# Substitutions in a minibinder for phosphoribosyl-AMP cyclohydrolase

The target is phosphoribosyl-AMP cyclohydrolase from a Calditrichota bacterium.

Target sequence: MSFLRKKKHGSNGHGARQGSGEFVLDDEHQVVLNSRGLVPVVLQDIISDEVLHLGYMDRWALNSTLEEKTVYYYRRSSGRLEKFGEKKGLEYEVKSIKLDRSRRSILMKVLSRDESTVIESSFIHEIEVLTER

Starting binder sequence: SETEEYIEILEEMIDFVKDNVKDEEDADELIDISEEMIELAKEVDDEEGEEEILRKQRPNLERMKAIFRKNGISLKQKKLHSLLRGLIILIY

Predicted starting complex, target first:
């Protein structure tokens, strides 16, 4: 039916090996999933450039995120799809996607759908870095 | 229109720069970038061209953010954050 990949997300014949493989993002780009079928994703605030979070997406989370333009993660402890920020009543809109050089990780720039909220980073524990010893 | 809203935000940005950026050369550069973005937006004569012109401004937005950071101005500062959010909604 569709010759171009823009309408067929995650529905290729490679689904039999769900743990690893590639996930097609667009006509020219794909990401490599690890042996558990996951890719690490870094979230960055598109306004402030602050690094907000590091999470993991499986094929299901990737499909949902791209389809809804809202960040979903795979929660390894429960084995379920989870909308990032849901416990705080927040949703994050995806505005930009970049892959690292090896195409094994994703950088997403995101915007809070709630204009009154400044997004808080999950990187909250500061460690002193000693410069000589 | 989106073009009118975009221009209004950039005019407020120019005022913010004049009030908050002490380095005269960097302030002039920020104003020049903002004025270029305004002039390019004014040259749009139909709605189809409007979206394309705004998308082409993404590098200029990134240049502005870098200059603010160079001057120690937080992109989370309430006024600047609001202006940047308004531009990002229209550009992205």
């Amino acid at each position: 039916m569709s010759f171009l990949r823009k309408k067929k997300h995650g529905s290729n014949g490679h689904g039999a090996r769900q743990g690893s493989g590639e996930f097609v993002l667009d006509d020219e780009h794909q990401v490599v999933l690890n042996s558990r079928g996951l890719v690490p994703v870094v979230l960055q605030d598109i306004i402030s450039d602050e690094v907000l979070h590091l999470g993991y997406m499986d094929r299901w989370a990737l499909n949902s995120t791209l389809e809804e333009k809202t960040v979903y993660y795979y929660r390894r402890s429960s084995g379920r799809l989870e909308k990032f920020g849901e416990k705080k009543g927040l949703e994050y809109e995806v505005k930009s996607i970049k892959l690292d050089r090896s195409r094994r990780s994703i950088l997403m720039k995101v915007l809070s759908r709630d204009e009154s909220t400044v997004i808080e980073s999950s990187f909250i524990h500061e460690i002193e870095v000693l410069t000589e010893r | 229109s989106e073009t009118e809203e975009y221009i209004e935000i950039l005019e407020e940005m120019i005022d913010f720069v004049k009030d908050n950026v002490k380095d005269e050369e960097d302030a002039d550069e920020l104003i020049d970038i903002s004025e270029e973005m305004i002039e390019l937006a004014k040259e749009v004569d139909d709605e189809e061209g409007e979206e394309e012109i705004l998308r082409k401004q993404r590098p200029n937005l990134e240049r502005m953010k870098a200059i603010f950071r160079k001057n120690g101005i937080s992109l989370k500062q309430k006024k600047l954050h609001s202006l940047l959010r308004g531009l990002i909604i229209l550009i992205y």

Every structure and binding outcome described here is computed, not measured.

## Lys65Arg/Arg85Gln

Binder Lys65 forms a salt bridge with target Asp49 and hydrogen-bonds to the backbone of target Ile46. Binder Arg85 rests against target Ile47, Leu111 and Glu115 and hydrogen-bonds to the Ser112 backbone. With Lys65Arg/Arg85Gln, would binding suffer?

Yes, predicted binding suffers badly, and no reliable complex emerges. Arginine keeps the charge at 65, so charge alone seems insufficient, though either substitution could be responsible. The starting design remains the current lead, the best so far.

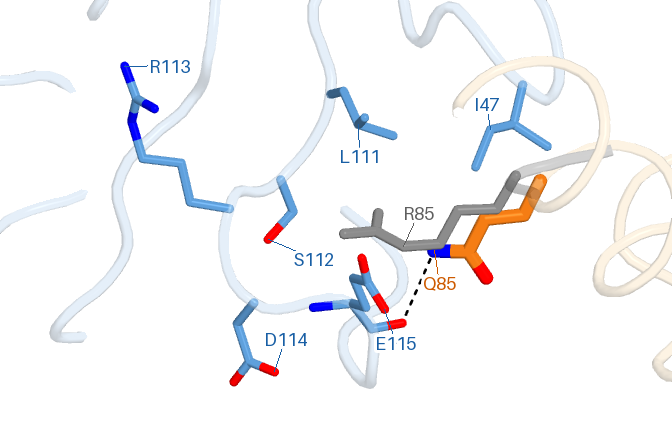
Arg85Gln near target Ile47, Leu111 and Glu115, with the old side chain gray, the new one orange and target residues blue. Each close-up shows one of several predicted models, with close polar atoms joined by dashes; the text counts only contacts that most of the models share.

## Lys65Leu/Arg85Ala

Would Lys65Leu/Arg85Ala, which replaces those same two hydrogen-bonding side chains, disrupt binding?

No, predicted binding looks undisturbed, and the current lead stays. Leu65 leans on target Ile47, while Ala85 only grazes its neighbors. Binder Arg69 gains hydrogen bonds to the target's Ile46 and Ile47 backbone, which may compensate.

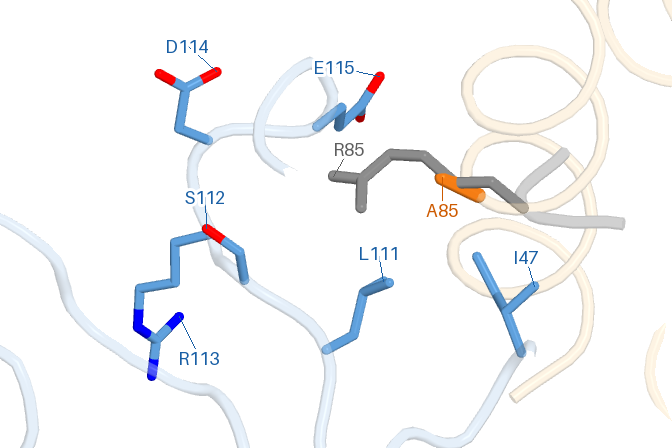
Arg85Ala beside target Ile47, Leu111 and Glu115.

## Glu62Met/Lys65Phe/Lys76Tyr/Arg85Lys

Binder Glu62 lies near the like-charged target Asp49, and binder Lys76 touches target Ser48 and Val118 and pairs with target Glu50. If only improvements are worth making, does Glu62Met/Lys65Phe/Lys76Tyr/Arg85Lys qualify?

It doesn't; predicted binding falls sharply, with no dependable placement of the binder. Removing both lysines that face the target's acidic loop is a plausible cause.

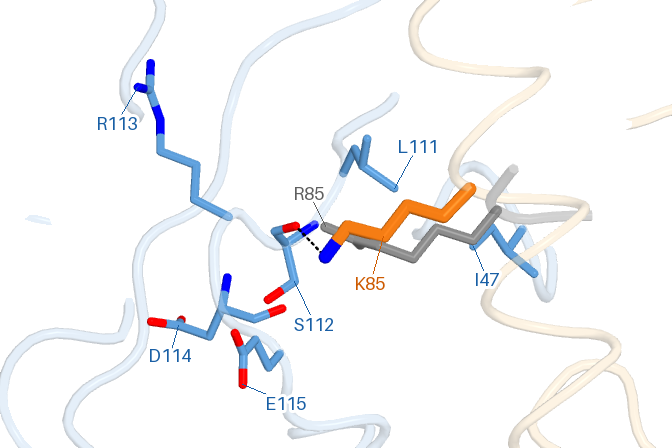
Arg85Lys near target Ile47, Leu111 and Glu115.

## Gly49Asn/Gln57Met/Ile67Leu/Arg69Lys

Binder Arg69 forms a salt bridge with target Asp49, while binder Gly49, Gln57 and Ile67 make no lasting target contact. Could you tell me whether Gly49Asn/Gln57Met/Ile67Leu/Arg69Lys improves affinity?

No, predicted affinity is steady, so nothing is carried forward. Lys69 keeps the salt bridge and the other three stay off the interface, which probably explains the tie.

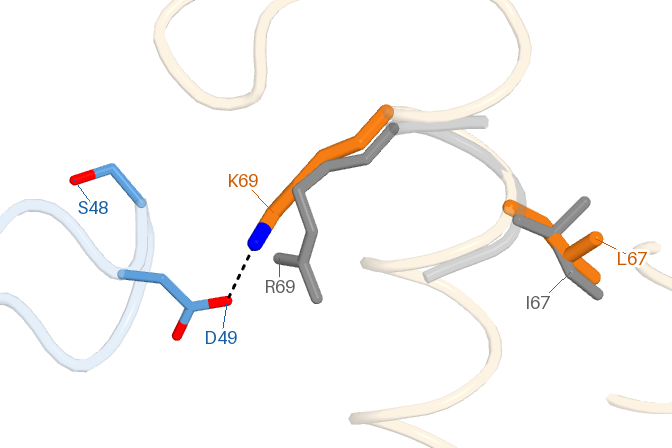
Arg69Lys and Ile67Leu, shown with target Ser48 and Asp49.

## Arg69Lys/Arg85Glu/Ile88Asn/Ile89Phe

In the binder's fourth helix, near Arg85, Ile88 lies against target Ile46 and Ile47, and Ile89 brushes target Leu111. What is expected of Arg69Lys/Arg85Glu/Ile88Asn/Ile89Phe relative to the current lead?

Binding is likely impaired, and the modelled docking is uncertain. Asn88 would bring a polar group to a hydrophobic patch and Glu85 an acid close to target Glu115; either could be costly.

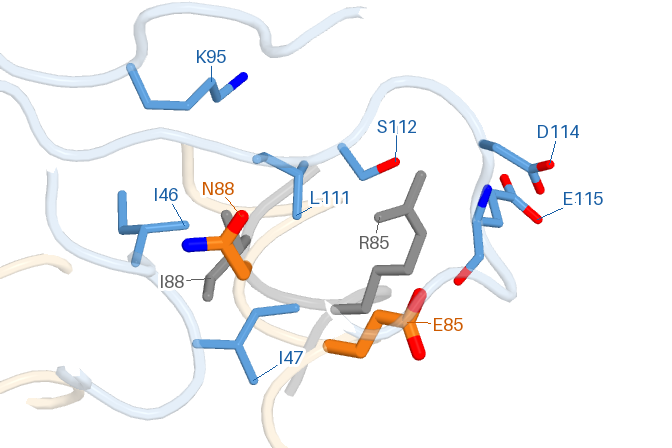
Arg85Glu and Ile88Asn near target Ile46, Ile47, Leu111 and Glu115.

## Glu62Phe/Lys65Asp

Binder Glu62 and Lys65 both face target Asp49, one with like charge and one with opposite charge. With Glu62Phe/Lys65Asp, would binding suffer?

Yes, predicted binding suffers severely, and no trustworthy complex forms. Leucine was tolerated at 65, so repulsion between Asp65 and target Asp49 is a better explanation than the lost salt bridge alone. The bulky Phe62 may also contribute.

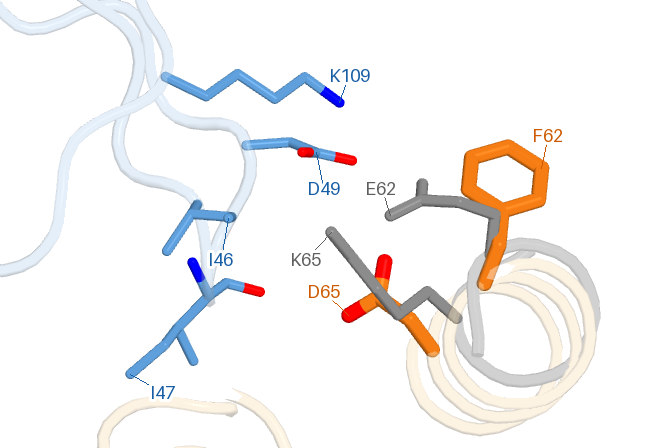
Lys65Asp and Glu62Phe near target Ile46, Asp49 and Lys109.

## Glu62Tyr/Ile88Lys

Would Glu62Tyr/Ile88Lys, changing the binder's acid near target Asp49 and its contact with target Ile46 and Ile47, disrupt binding?

Yes, predicted binding is heavily disrupted, leaving the binder without a convincing position. Burying lysine's charge against two isoleucines is probably expensive, though Tyr62 cannot be cleared.

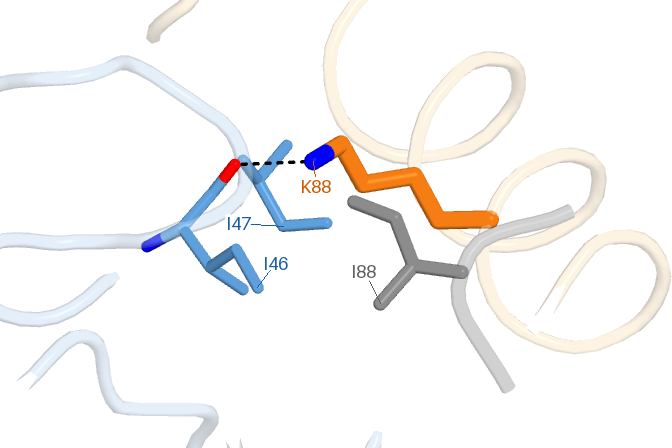
Ile88Lys beside target Ile46 and Ile47.

## Glu62Leu/Arg69Asn

Glu62Leu/Arg69Asn removes both a repulsive and an attractive binder charge near target Asp49. Does it qualify as an improvement?

It doesn't; predicted binding is flat, and the current lead stays. Leu62 skims target Lys109, and Asn69 hardly reaches Asp49. The two changes may cancel, or neither charge may matter much.

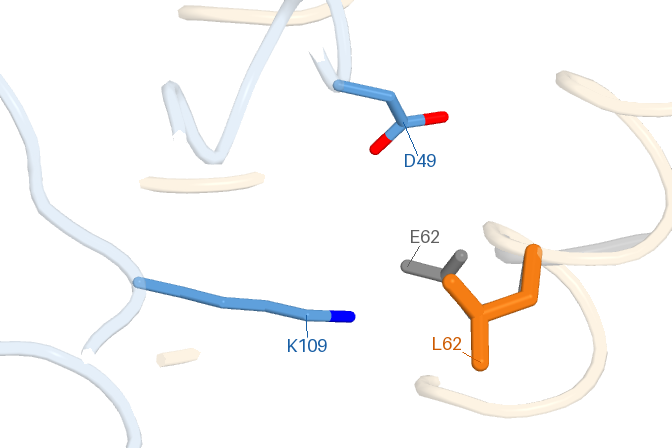
Glu62Leu near target Asp49 and Lys109.

## Arg69Asn/Leu84Trp/Ile89Thr/Tyr92Ile

Binder Leu84 sits on target Ile47, and the terminal Tyr92 on target Ile46 and Lys95. Does Arg69Asn/Leu84Trp/Ile89Thr/Tyr92Ile, which also alters the contacts with target Asp49 and Leu111, improve affinity?

No, predicted affinity drops, and the arrangement becomes uncertain. Asn69 was just tolerated, so suspicion falls on the other three: tryptophan may crowd target Ile47, and the smaller residues may cover less surface.

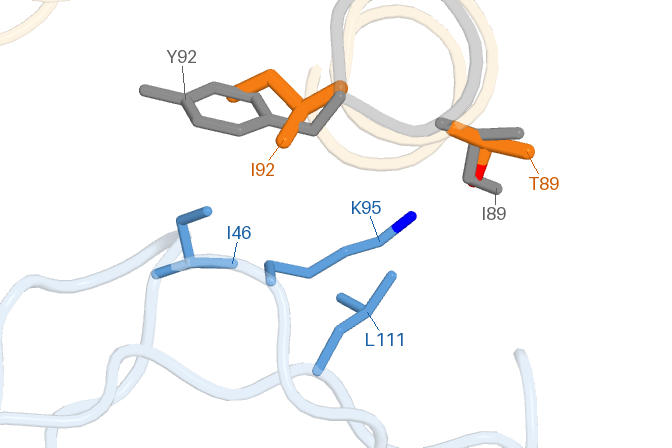
Tyr92Ile and Ile89Thr near target Ile46, Lys95 and Leu111.

## Asp19Glu/Glu24Lys/Pro59Ala/Arg85Tyr

Binder Asp19, Glu24 and Pro59 have no stable target contacts, whereas Arg85 spans target Ile47, Leu111, Ser112 and Glu115. How is Asp19Glu/Glu24Lys/Pro59Ala/Arg85Tyr expected to compare?

Binding is likely improved, and this variant becomes the current lead. Tyr85 keeps arginine's contacts, reaches target Asp114 and adds a hydrogen bond to the target's Arg113 backbone. Binder Lys65 gains a hydrogen bond to the target's Ile47 backbone, Ser82 gains one to target Glu115, and Ile88 reaches target Leu111.

A ring tipped with a hydroxyl seems suited to hydrophobic surface bordered by exposed backbone. The other three substitutions remain off the interface but could help, for example if Ala59 steadies the third helix.

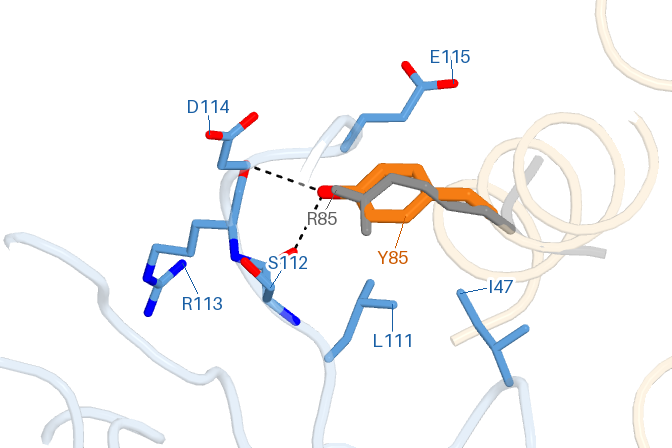
Arg85Tyr among target Ile47, Leu111, Ser112, Arg113 and Glu115.

## Lys79Arg/Ile89Glu

Binder Ile89 now lies against target Leu111, and Lys79 has no regular target partner. With Lys79Arg/Ile89Glu, would binding suffer?

No, predicted binding actually improves, and both substitutions join the current lead. Glu89 still touches Leu111 but approaches the like-charged target Glu93, while Arg79 makes no lasting contact. These contacts do not explain the gain.

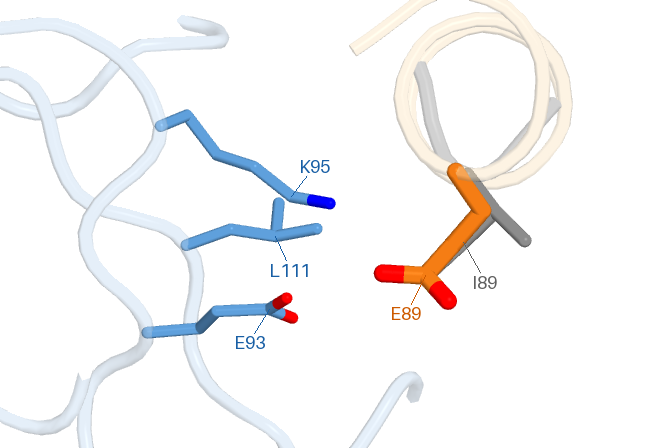
Ile89Glu near target Glu93, Lys95 and Leu111.

## Leu75Ala/Lys76Gln/His81Val/Tyr85Val

Binder Leu75 and Lys76 cover target Ser48, Lys76 pairs with target Glu50, and His81 touches target Ile47 and Val118. Would Leu75Ala/Lys76Gln/His81Val/Tyr85Val, which also removes the tyrosine beside target Leu111, disrupt binding?

Yes, predicted binding is greatly weakened, with no credible docking. Shrinking several side chains while losing a salt bridge probably strips away too much interface at once.

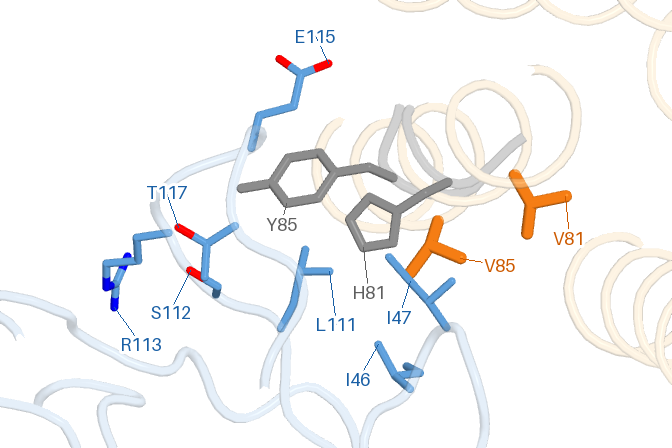
Tyr85Val and His81Val near target Ile47, Leu111 and Glu115, with the variant laid onto the earlier design's pose.

## Glu29Lys/Met64Gln/Arg69Lys/Tyr85Arg

Binder Glu29 and Met64 are off the interface, Arg69 engages target Ser48 and Asp49, and Tyr85 bonds to the target backbone at Ser112 and Arg113. Does Glu29Lys/Met64Gln/Arg69Lys/Tyr85Arg qualify as an improvement?

It doesn't; predicted binding is level, and the current lead is kept. Lys69 retains only the salt bridge, and Arg85 recovers its original contacts, without the Arg113 bond. Binder Ser82 also loses its bond to target Glu115. The tie cautions against crediting tyrosine alone for the earlier gain.

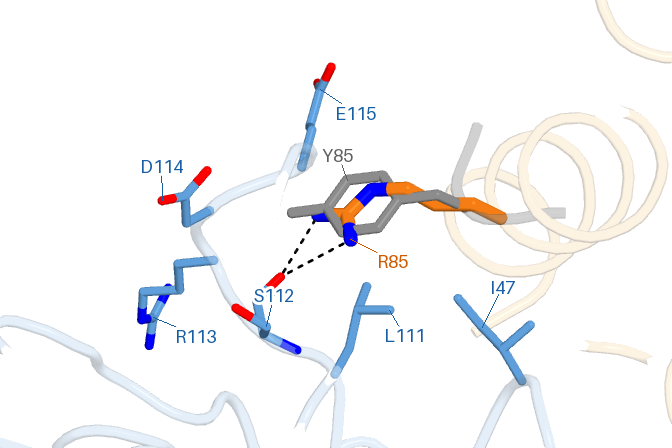
Tyr85Arg near target Leu111, Ser112, Arg113 and Glu115.

## Glu62Asp/Ile88Val

Binder Glu62 still sits near target Asp49, and Ile88 touches target Ile46, Ile47 and Leu111. Could you tell me whether Glu62Asp/Ile88Val improves affinity?

Yes, predicted affinity improves, making this the current lead. The shorter Asp62 no longer approaches Asp49, and Val88 keeps Ile46 and Leu111 while giving up Ile47. Reduced repulsion, a more comfortable hydrophobic fit or both could account for it.

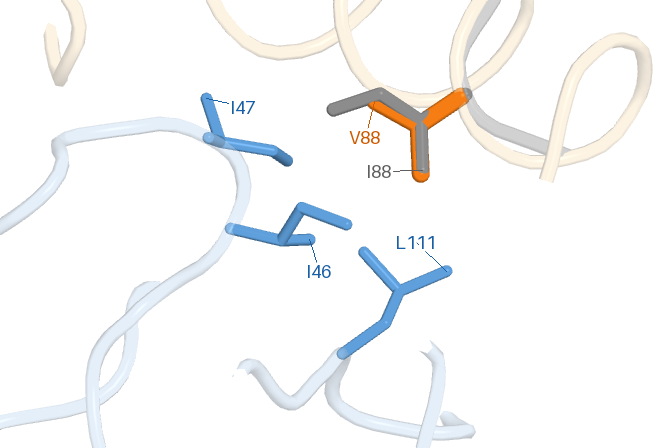
Ile88Val near target Ile46, Ile47 and Leu111, with the old binder laid onto the new pose.

## Glu2Arg/Glu50Arg/Glu89Asn/Ile91Val

Binder Glu2 and Glu50 touch Met1 and Phe3 at the target's N-terminus, respectively. Binder Glu89 rests on target Leu111, and Ile91 has no steady partner. What is expected of Glu2Arg/Glu50Arg/Glu89Asn/Ile91Val?

Binding is likely impaired. Neither arginine holds the target's N-terminus, and Val91 remains out of contact. Asn89 trades Leu111 for a hydrogen bond to target Lys95, which apparently does not repay the lost packing.

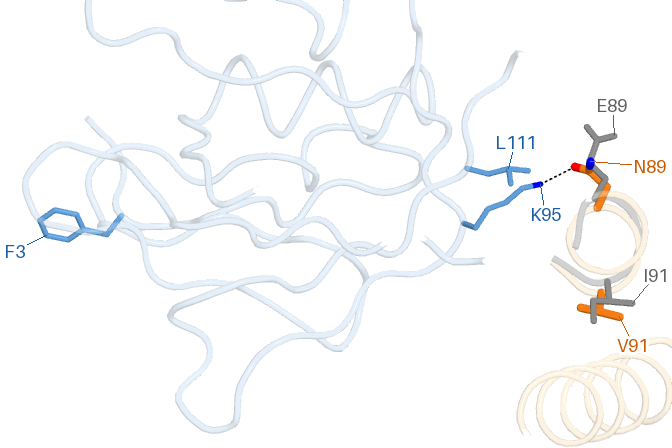
Glu89Asn and Ile91Val, shown with target Phe3, Lys95 and Leu111.

## Leu54Phe/Tyr92Arg

Binder Leu54 nestles against target Phe3, and Tyr92 against target Ile46 and Lys95. With Leu54Phe/Tyr92Arg, would binding suffer?

Yes, predicted binding suffers greatly. The binder shifts, and neither new residue keeps a stable target contact. Arginine may be repelled by Lys95, and phenylalanine may fit poorly where leucine sat.

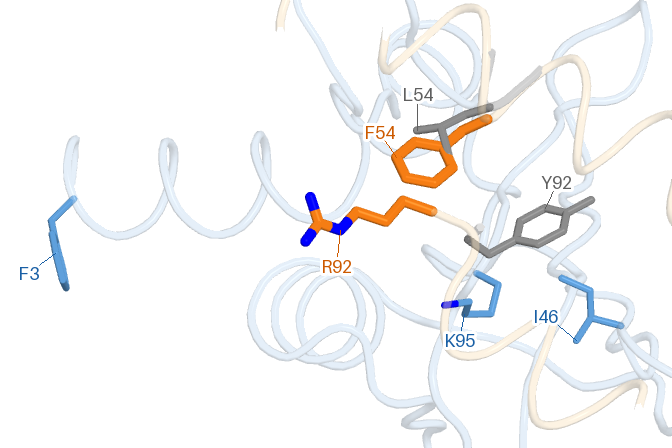
Tyr92Arg and Leu54Phe, shown with target Phe3, Ile46 and Lys95.

## Val44Ala/Tyr92Val

Binder Val44 only grazes target Phe3, while Tyr92 covers target Ile46 and Lys95. Would Val44Ala/Tyr92Val disrupt binding?

Yes, predicted binding weakens. Val92 keeps both neighbors and adds a backbone hydrogen bond to Lys95, but Ala44 loses Phe3 and binder Ser82 loses target Glu115. Valine may be too small to replace the ring, though its effect is not isolated.

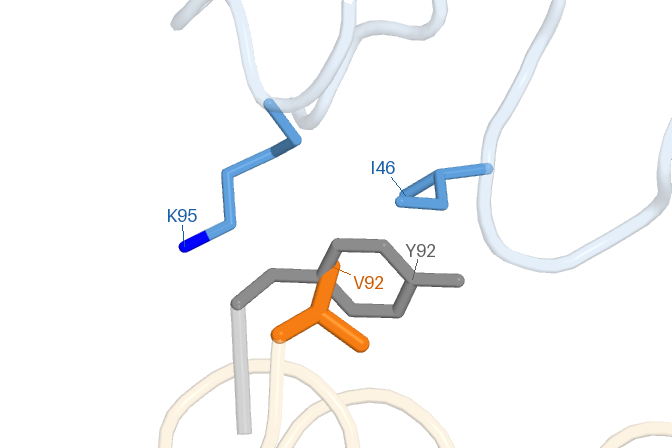
Tyr92Val beside target Ile46 and Lys95.

## Which design comes out ahead, and what does this target want?

The best design carries Asp19Glu/Glu24Lys/Pro59Ala/Glu62Asp/Lys79Arg/Arg85Tyr/Ile88Val/Ile89Glu. It is predicted to bind far better than the starting design, with a confidently modelled interface.

Final binder sequence: SETEEYIEILEEMIDFVKENVKDKEDADELIDISEEMIELAKEVDDEEGEEEILRKQRANLDRMKAIFRKNGISLKQKRLHSLLYGLVELIY

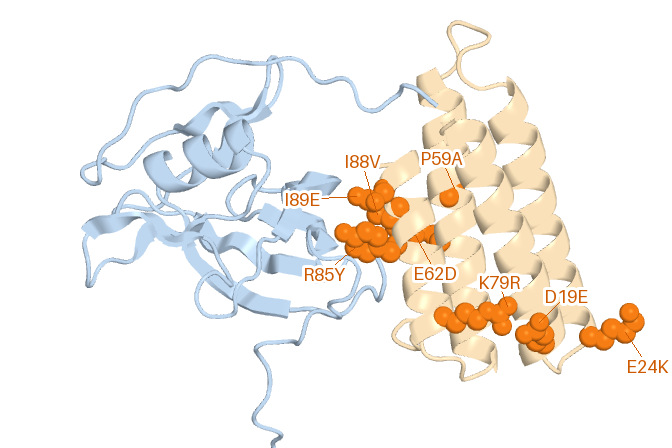
The whole final complex, with the target pale blue, the binder pale orange and side chains that differ from the start as orange spheres.

The predictions favor covering target Ile46, Ile47 and Leu111 with the end of the binder: His81, Leu84, a modest hydrophobic residue such as valine at 88, and tyrosine at 92. At 85, tyrosine or arginine combines packing with backbone hydrogen bonding, though alanine is tolerated alongside Leu65. Glutamate at 89 retains the Leu111 contact.

Along the target's loop from Ser48 to Glu50, they favor Leu75, lysines at 65 and 76, a basic residue at 69 and a short aspartate at 62. The charge at 76 is never removed without a predicted loss, whereas those at 65 and 69 can each be spared in some combinations. Binder Glu2, Thr3, Tyr6, Glu50 and Leu54 also hold target Met1 and Phe3.

The predictions argue against an acid at 65, aromatic rings at 62, polar or charged residues at 88, replacing Tyr92 and trimming several contacts together. Since every variant combines substitutions, these are patterns rather than proven single-residue effects.